# Nanobody swaps against ribosomal RNA small subunit methyltransferase D

A helix-borne tyrosine is the only aromatic residue at this site on ribosomal RNA small subunit methyltransferase D from Caldisalinibacter kiritimatiensis. Around it lie a few aliphatic side chains and a largely polar surface, rich in acidic residues and asparagines.

Target sequence: MGIEFLSRGAKQCYFVDSSQVSINTIKENLIKTKLNEQATVIKNNVLNVINKLQLNNVEFDYIFMDPPYKKRLEVDTLEKIYESNILRENGTIIVEHDTKTELDEKILGLELVDYRKYGRTSISFYRIGDV

The binder is a 121-residue nanobody (VHH) that starts as: QVQLVESGGGLVQAGGSLRLSCAASGFTVNNARSRWYRQAPGKEREWVAAIGRGGGSTYYADSVKGRFTISRDNAKNTVYLQMNSLKPEDTAVYYCNVNPKRDSGLTDNYWGQGTQVTVSA

Predicted starting complex, target first:
């Protein structure tokens, strides 16, 4: 259950995961790639972090979501991203999920714009579609 | 000078109605995404409603669906929230948020100072 927020203009990346093992792996990978100075790594619940990002008026070009182990967290997180207004107008949310998990074509003002199936894993691409 | 000014709040009995206004100056709300948020004492700010840039797409939190209506009047440069069938749990400071379309990719959002809505039993 991890999420990554990327702002190309600000050259900032946020990695959020509730698992200490995942956090340790992320930090190791950032050091190996020499990206640790551009990244903020947060061990917390994703929904709590999104609330804090909203308060700081931060917007992202890309939001990458790993598969959660809880069934409804994909939809709850997508709704929270839309509600919190942290996706840049031309930004993309990239959702990795189990192929058996059916994600709606519209989630609030987000629209599914691409879908790719790789066996048991699928990737769904959402953008703001209320332009 | 850029401003958003909310108005129309006040005290109302449960079951009543209020219409909140969010008047913009220094920029246009035409083709701007607009949203209403509210914050009750001791609670985090929560999203209430959104209206898309074209004005045809509206979205609502489950707690207000069917009771609240967001709209935009481009001629008056104003965003509205019509609140019907008000309940005591709707008591909060209501904030307007407007996100105008920009060429540069700026991340700034405009916020009003808020207007108090109090719903008595």
């Amino acid at each position: 259950m991890g999420i990554e927020f990327l702002s190309r203009g600000a050259k900032q990346c946020y990695f959020v995961d509730s698992s200490q093992v995942s956090i340790n792996t992320i930090k190791e990978n950032l050091i190996k790639t020499k990206l640790n100075e551009q990244a903020t790594v947060i061990k917390n619940n994703v929904l709590n972090v999104i609330n804090k990002l909203q308060l700081n008026n931060v917007e992202f070009d890309y939001i990458f979501m790993d598969p959660p182990y809880k069934k409804r967290l994909e939809v709850d997180t997508l709704e929270k991203i839309y509600e919190s207004n942290i996706l840049r107008e031309n930004g993309t949310i990239i959702v990795e999920h189990d192929t058996k998990t059916e994600l709606d074509e519209k989630i609030l003002g987000l629209e599914l714009v691409d879908y790719r199936k790789y066996g048991r894993t699928s990737i769904s691409f959402y953008r703001i579609g209320d332009v | 000078q850029v401003q958003l000014v909310e108005s129309g709040g006040g005290l109302v009995q449960a079951g009543g109605s209020l219409r909140l206004s969010c008047a913009a100056s220094g920029f246009t709300v035409n083709n701007a995404r607009s949203r209403w948020y509210r914050q009750a004492p001791g609670k985090e700010r929560e999203w209430v409603a959104a209206i898309g840039r074209g004005g045809g797409s509206t979205y609502y939190a489950d707690s207000v669906k069917g009771r609240f209506t967001i709209s935009r009047d481009n001629a008056k440069n104003t965003v509205y929230l019509q609140m019907n069938s008000l309940k005591p749990e709707d008591t909060a400071v209501y904030y307007c948020n407007v996100n105008p379309k920009r060429d540069s990719g700026l991340t700034d959002n405009y916020w009003g100072q808020g207007t108090q809505v109090t719903v008595s039993a």

All structures and outcomes here are computed predictions, and none has been tested by experiment. Numbering runs sequentially along each chain and follows no antibody scheme. Each candidate is built on, and compared with, the best design so far, called the incumbent.

In the starting model, the binder's Arg35 and Ala50 rest against target Tyr82, while its Arg35 and Tyr37 hydrogen-bond to the backbone of that helix. Binder Trp47 and Tyr59 cover target Leu108, and binder Arg53 forms a salt bridge with target Glu89. The binder's Arg33, Glu44 and Trp111 hydrogen-bond to target Asn85, Asn51 and Asn57, respectively.

## S57N and N109S

S57N with N109S is predicted to yield a looser binder. Ser57 in CDR2 grazes target Asp130, and Asn109 in CDR3 brushes target Asn57, Glu59 and Asn85. The variant cannot be placed reliably, and such light contacts do not explain the loss. The starting design remains the incumbent.

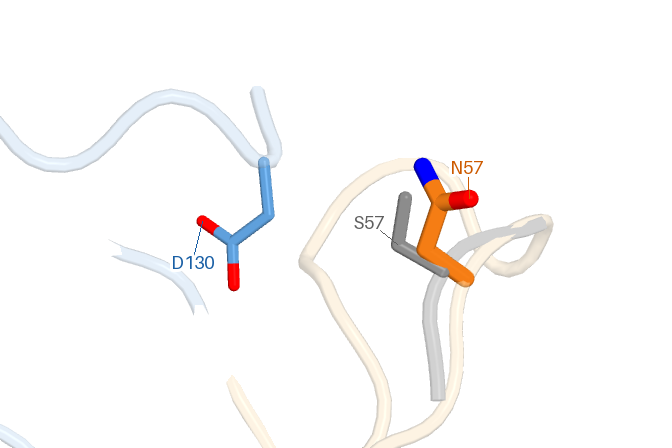
S57N overlaid on the incumbent's pose near target Asp130, with the old side chain gray, the new one orange and the target blue. Only one of the repeated predictions is pictured each time, with dashes for its possible hydrogen bonds; only those that persist from model to model count as bonds in the text.

## R35Y and A50F

The predicted affinity of the R35Y, A50F candidate sinks below the incumbent's. Arg35 in CDR1 hydrogen-bonds to the backbone of target Tyr82 and Glu83, and Ala50 in CDR2 lies against Tyr82. No dependable pose emerges. The new rings may crowd that tyrosine, or the arginine's bonds may be missed. Neither swap is kept.

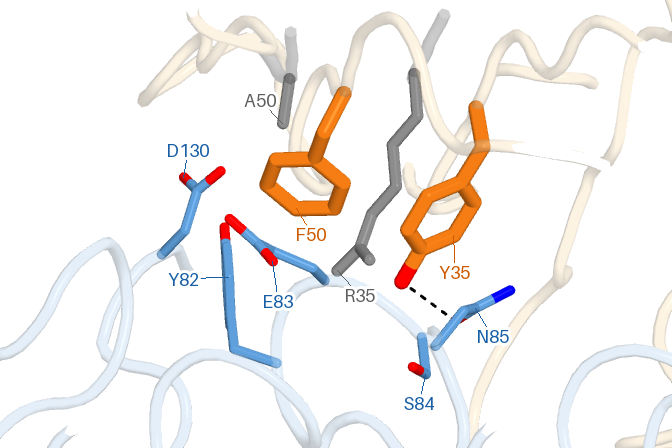
R35Y and A50F with target Tyr82, Glu83 and Asn85.

## G55S and N99L

One would expect the G55S, N99L candidate to bind more weakly than the incumbent. Gly55 in CDR2 has no lasting contact, while Asn99 in CDR3 just reaches target Asn85. Leucine may suit that polar neighbor poorly, but the pose is uncertain and this pair does not separate the swaps. Both are dropped.

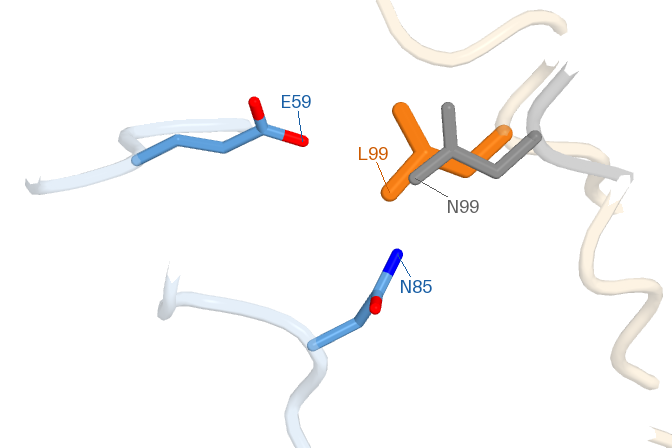
N99L with target Glu59 and Asn85.

## G105S and T107A

The computed outcome of G105S with T107A is a loss of target engagement. Both sit in CDR3, where Gly105 has no steady partner and Thr107 only skims target Glu59. The variant has no clear placement, so the cause stays open. The incumbent stands.

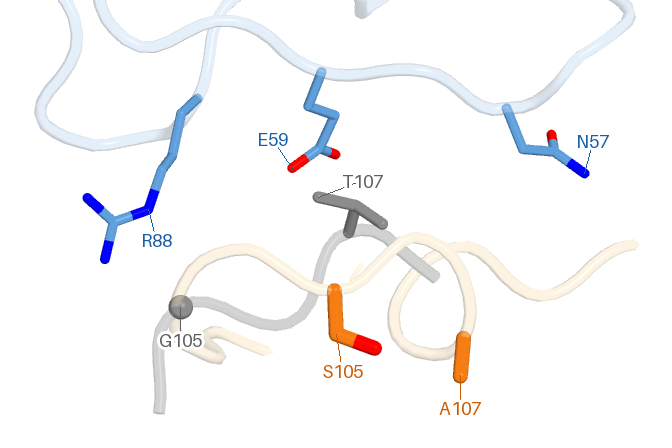
G105S and T107A overlaid on the incumbent's pose, with target Asn57, Glu59 and Arg88.

## R53M

The modelled effect of R53M is unfavorable for binding. Besides its salt bridge to target Glu89, Arg53 in CDR2 leans on target Val131 and bonds backbone to backbone with target Asp130. Methionine is long but neutral, so the missing charge plausibly explains why no firm pose is found. Arginine stays.

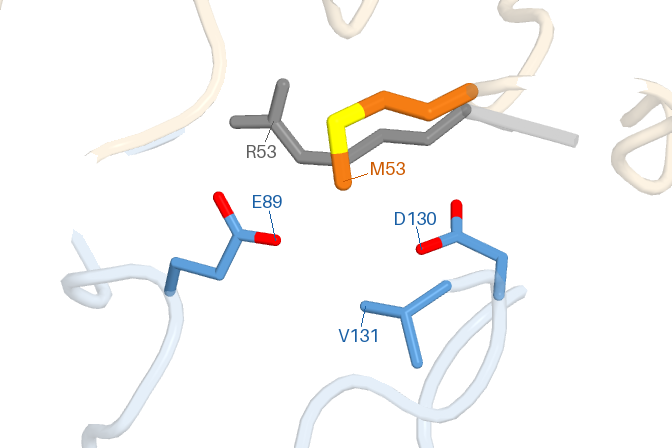
R53M overlaid on the incumbent's pose, with target Glu89, Asp130 and Val131.

## N99L

As a result of N99L alone, predicted affinity decreases. The swap therefore hurts without G55S, again leaving the pose unresolved. Leucine's side chain cannot hydrogen-bond, which probably makes it a poor neighbor for target Asn85 and Glu59. It is discarded.

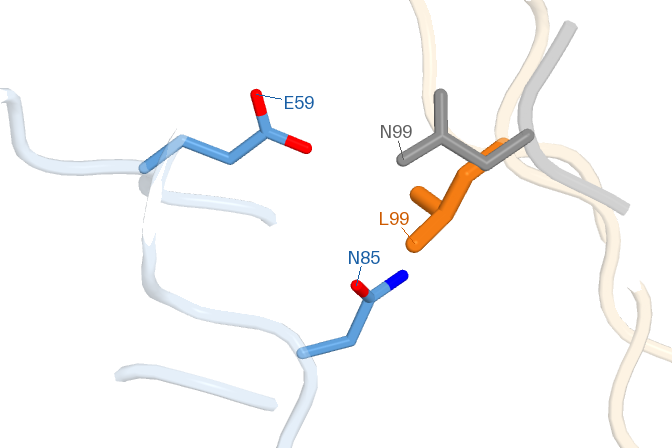
N99L overlaid on the incumbent's pose, with target Glu59 and Asn85.

## R35N and G52L

R35N with G52L, applied to this binder, yields a looser predicted complex. Asparagine may be too short to reach the target helix as Arg35 does, and leucine adds bulk where Gly52 in CDR2 grazes target Asp130. Either could account for the lack of a convincing pose, and neither is carried forward.

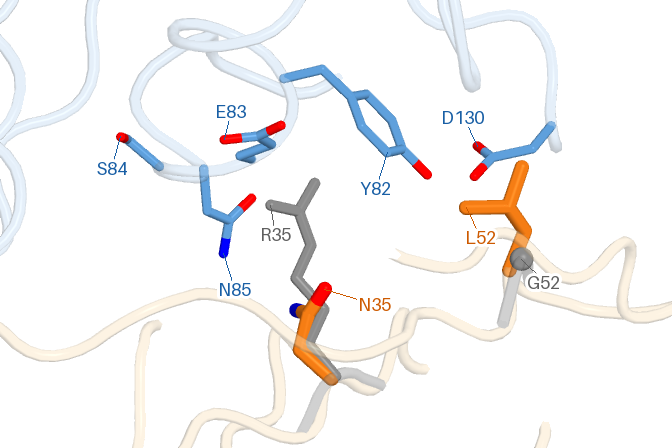
R35N and G52L overlaid on the incumbent's pose, with target Tyr82, Glu83 and Asp130.

## G52V and T107I

The G52V, T107I candidate's modelled affinity falls below the incumbent's. The original residues lightly touch target Asp130 and Glu59, respectively. Branched hydrocarbons offer those carboxylates no polar partner, a possible reason that the uncertain pose cannot confirm. The incumbent is unchanged.

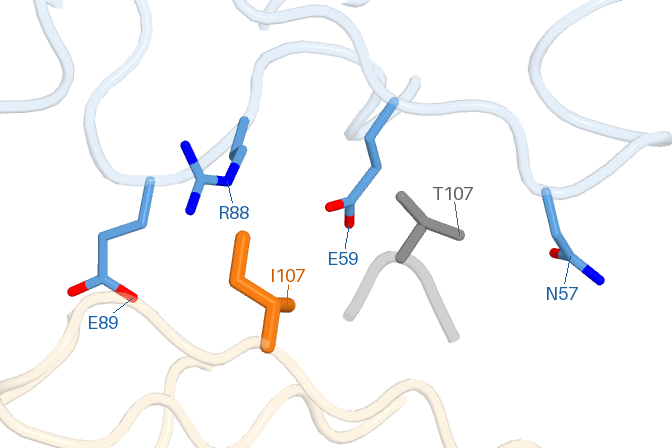
T107I overlaid on the incumbent's pose, with target Asn57, Glu59, Arg88 and Glu89.

## Y59W and G105E

One would expect Y59W with G105E to bind more weakly than the incumbent. Tyr59 in CDR2 lies over target Leu108 and Gly109, where tryptophan may be too large. Glutamate at binder position 105 also adds negative charge near an acidic surface. With no reliable pose, both ideas remain conjecture, and the pair is set aside.

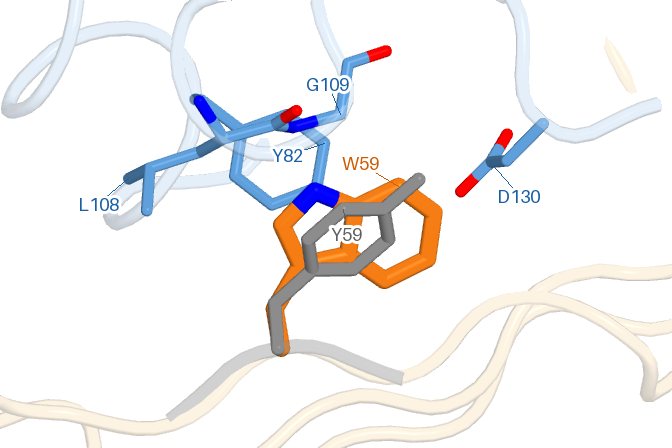
Y59W overlaid on the incumbent's pose, with target Tyr82, Leu108 and Gly109.

## G105T

For target engagement, the predicted outcome of G105T is a loss. The binder's Gly105 has no stable contact to give up, and the variant does not settle on the target, so contacts offer no explanation. The swap is not kept.

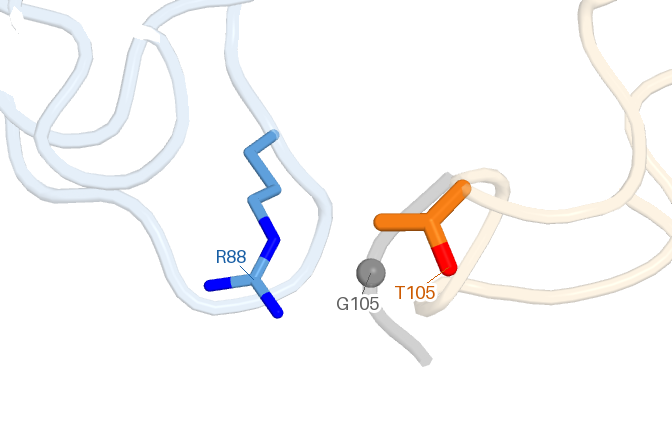
G105T overlaid on the incumbent's pose, with target Arg88.

## G105P

The computed effect of G105P is unfavorable for binding. Proline restricts the backbone and removes its amide hydrogen, so it could reshape CDR3 even from a position with no regular target contact. The placement is too doubtful to show this. The starting design is still the incumbent.

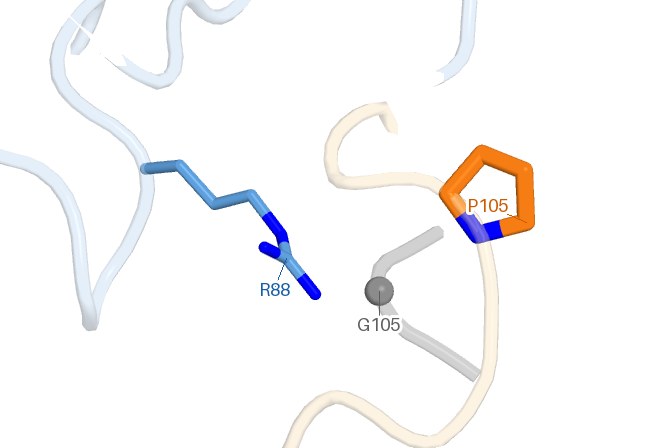
G105P overlaid on the incumbent's pose, with target Arg88.

## G52I

With G52I, expected affinity decreases. Like the leucine and valine candidates at binder position 52, this one lacks a trustworthy pose, and here no second swap shares the blame. There may be little room for a branched hydrophobic group beside target Asp130. Glycine stays.

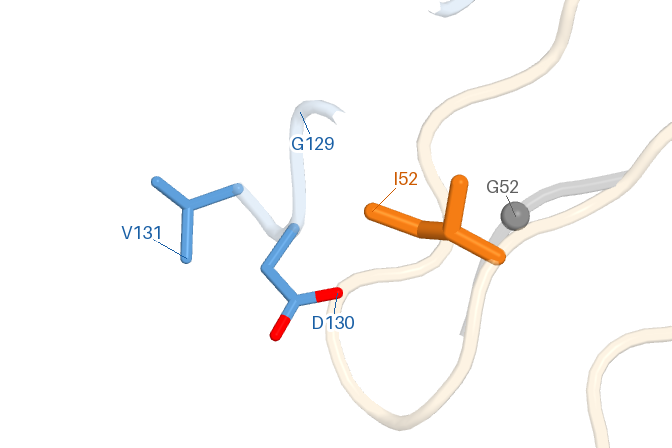
G52I with target Gly129, Asp130 and Val131.

## R33F and R53Y

R33F with R53Y is predicted to yield a looser binder. Phenylalanine cannot reproduce the hydrogen bond from Arg33 in CDR1 to target Asn85, nor tyrosine the salt bridge from Arg53 to target Glu89. No clear pose forms, perhaps because this acidic surface needs positive partners. Both arginines are retained.

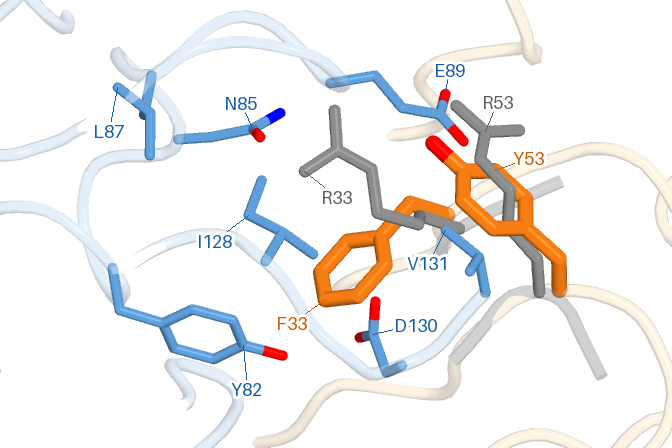
R33F and R53Y overlaid on the incumbent's pose, with target Asn85, Glu89 and Asp130.

## G105Y and L106Y

The G105Y, L106Y candidate's predicted affinity rises above the incumbent's. Neither original CDR3 residue has a steady partner, but both tyrosines rest against target Arg88, and Tyr105 hydrogen-bonds to target Asp61. Binder Tyr37 also gains a hydrogen bond to target Gln54.

Tyrosine offers a flat face for an arginine and a hydroxyl for a carboxylate, a combination that the earlier replacements at position 105 lack. That may explain the gain, though neither swap is tested alone. This candidate becomes the incumbent.

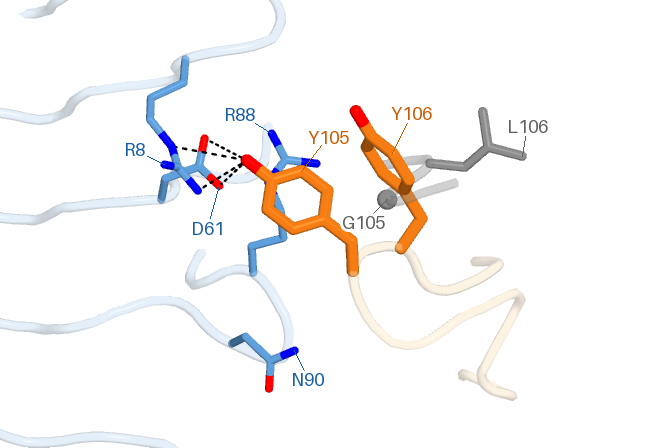
G105Y and L106Y with target Arg8, Asp61, Arg88 and Asn90.

## S57K and Y59L

One would expect the S57K, Y59L candidate to bind more tightly than the incumbent. In CDR2, Ser57 has no persistent contact by now, whereas Lys57 lies along target Asp130 and Val131. Leu59 keeps the tyrosine's contact with target Leu108 and trades Gly109 for Tyr82 and Val131, suggesting a better fit to this hydrophobic patch.

Elsewhere, binder Glu44 gains a salt bridge to target Lys80, binder Trp47 meets target Tyr82, and binder Asn109 replaces Arg33 in bonding to target Asn85. Hydrogen bonds from binder Arg35 to the target's Glu83 backbone and from binder Tyr37 to target Gln54 disappear. Both swaps are carried forward.

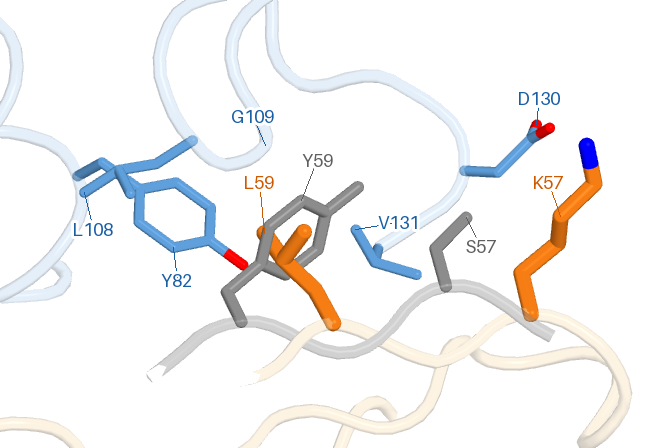
S57K and Y59L with target Tyr82, Leu108, Asp130 and Val131.

## L59Y

The modelled outcome of L59Y is a loss of engagement. The restored tyrosine returns to target Leu108 and Gly109, giving up Tyr82 and Val131. Binder Arg33 regains its bond to target Asn85 as binder Asn109 loses its own, and the salt bridge to target Lys80 goes.

This reversal isolates binder position 59: with Lys57 present, leucine is preferred, probably because it reaches more of the hydrophobic patch. Leu59 stays.

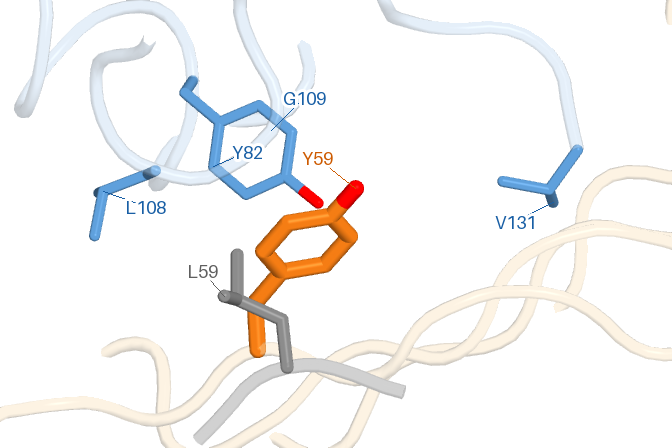
L59Y with target Tyr82, Leu108, Gly109 and Val131.

## R53D and K101Y

The predicted effect of R53D with K101Y is strongly unfavorable for binding. Binder Arg53 pairs with target Glu89, which Lys101 in CDR3 only brushes. The swaps remove both positive charges and introduce a negative one, and the variant has no credible pose. Repulsion would fit the other losses at position 53, although the share due to K101Y is unknown. The incumbent holds.

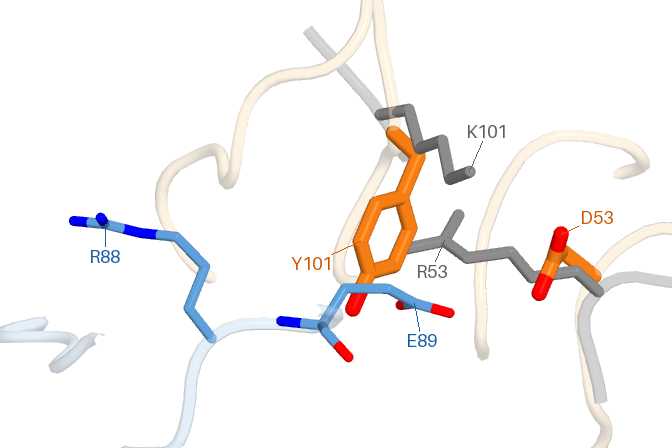
R53D and K101Y overlaid on the incumbent's pose, with target Arg88 and Glu89.

## N99K

As a result of N99K, predicted affinity increases. In the incumbent, Asn99 hydrogen-bonds to target Asn85. Lysine keeps that bond and adds a salt bridge to target Glu59, so its reach and charged tip appear to supply what leucine cannot.

Binder Arg33 and Arg45 gain hydrogen bonds to the backbone of target Asp130 and Gln54, respectively, and binder Glu44 settles against target Asn51. Binder Asn109 lets go of target Asn85. The swap is kept.

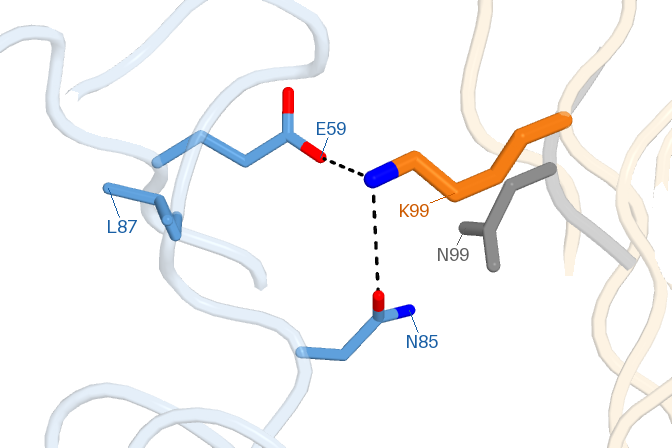
N99K with target Glu59, Asn85 and Leu87.

## S57K, Y59L, N99K, G105Y and L106Y together

The best design overall carries these five swaps: QVQLVESGGGLVQAGGSLRLSCAASGFTVNNARSRWYRQAPGKEREWVAAIGRGGGKTLYADSVKGRFTISRDNAKNTVYLQMNSLKPEDTAVYYCNVKPKRDSYYTDNYWGQGTQVTVSA

It is predicted to bind far better than the starting design, with moderate confidence in the modelled interface.

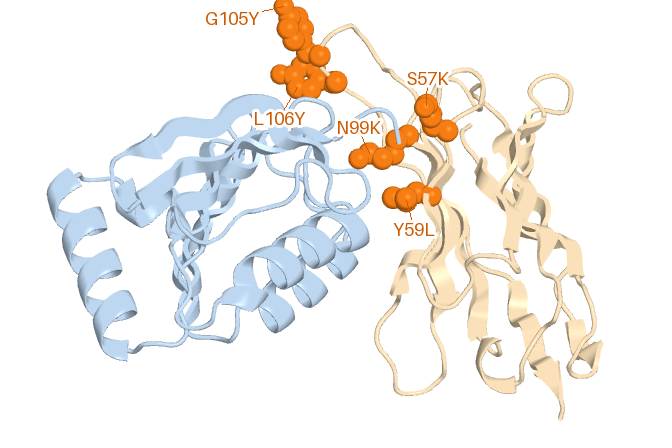
The final complex, with the target pale blue, the binder pale orange and side chains that differ from the start as orange spheres.

## What this target wants from a binder

The predictions favor long, positive side chains facing the target's acidic loops. Binder Arg33 and Arg53 both end up paired with target Glu89, and binder Lys99 links target Glu59 and Asn85. Binder Lys57, beside target Asp130, fits the pattern, though its own contribution is not established.

Around target Tyr82, they favor leucine at binder position 59, alongside Trp47, with Arg35 and Tyr37 bonding to the target's helix backbone. The binder's framework also supplies Glu44 for target Lys80 and Asn51, Arg45 for Gln54 and Trp111 for Asn57. Tyrosines at binder positions 105 and 106 are favored as a pair, although their contacts with target Asp61 and Arg88 are not among the main ones in the final model.

The predictions argue against removing the charge at binder position 53, or placing a branched hydrophobic residue at 52, leucine at 99, or threonine or proline at 105. Replacing binder Arg33 or Arg35 also looks risky, though that evidence comes only from paired swaps.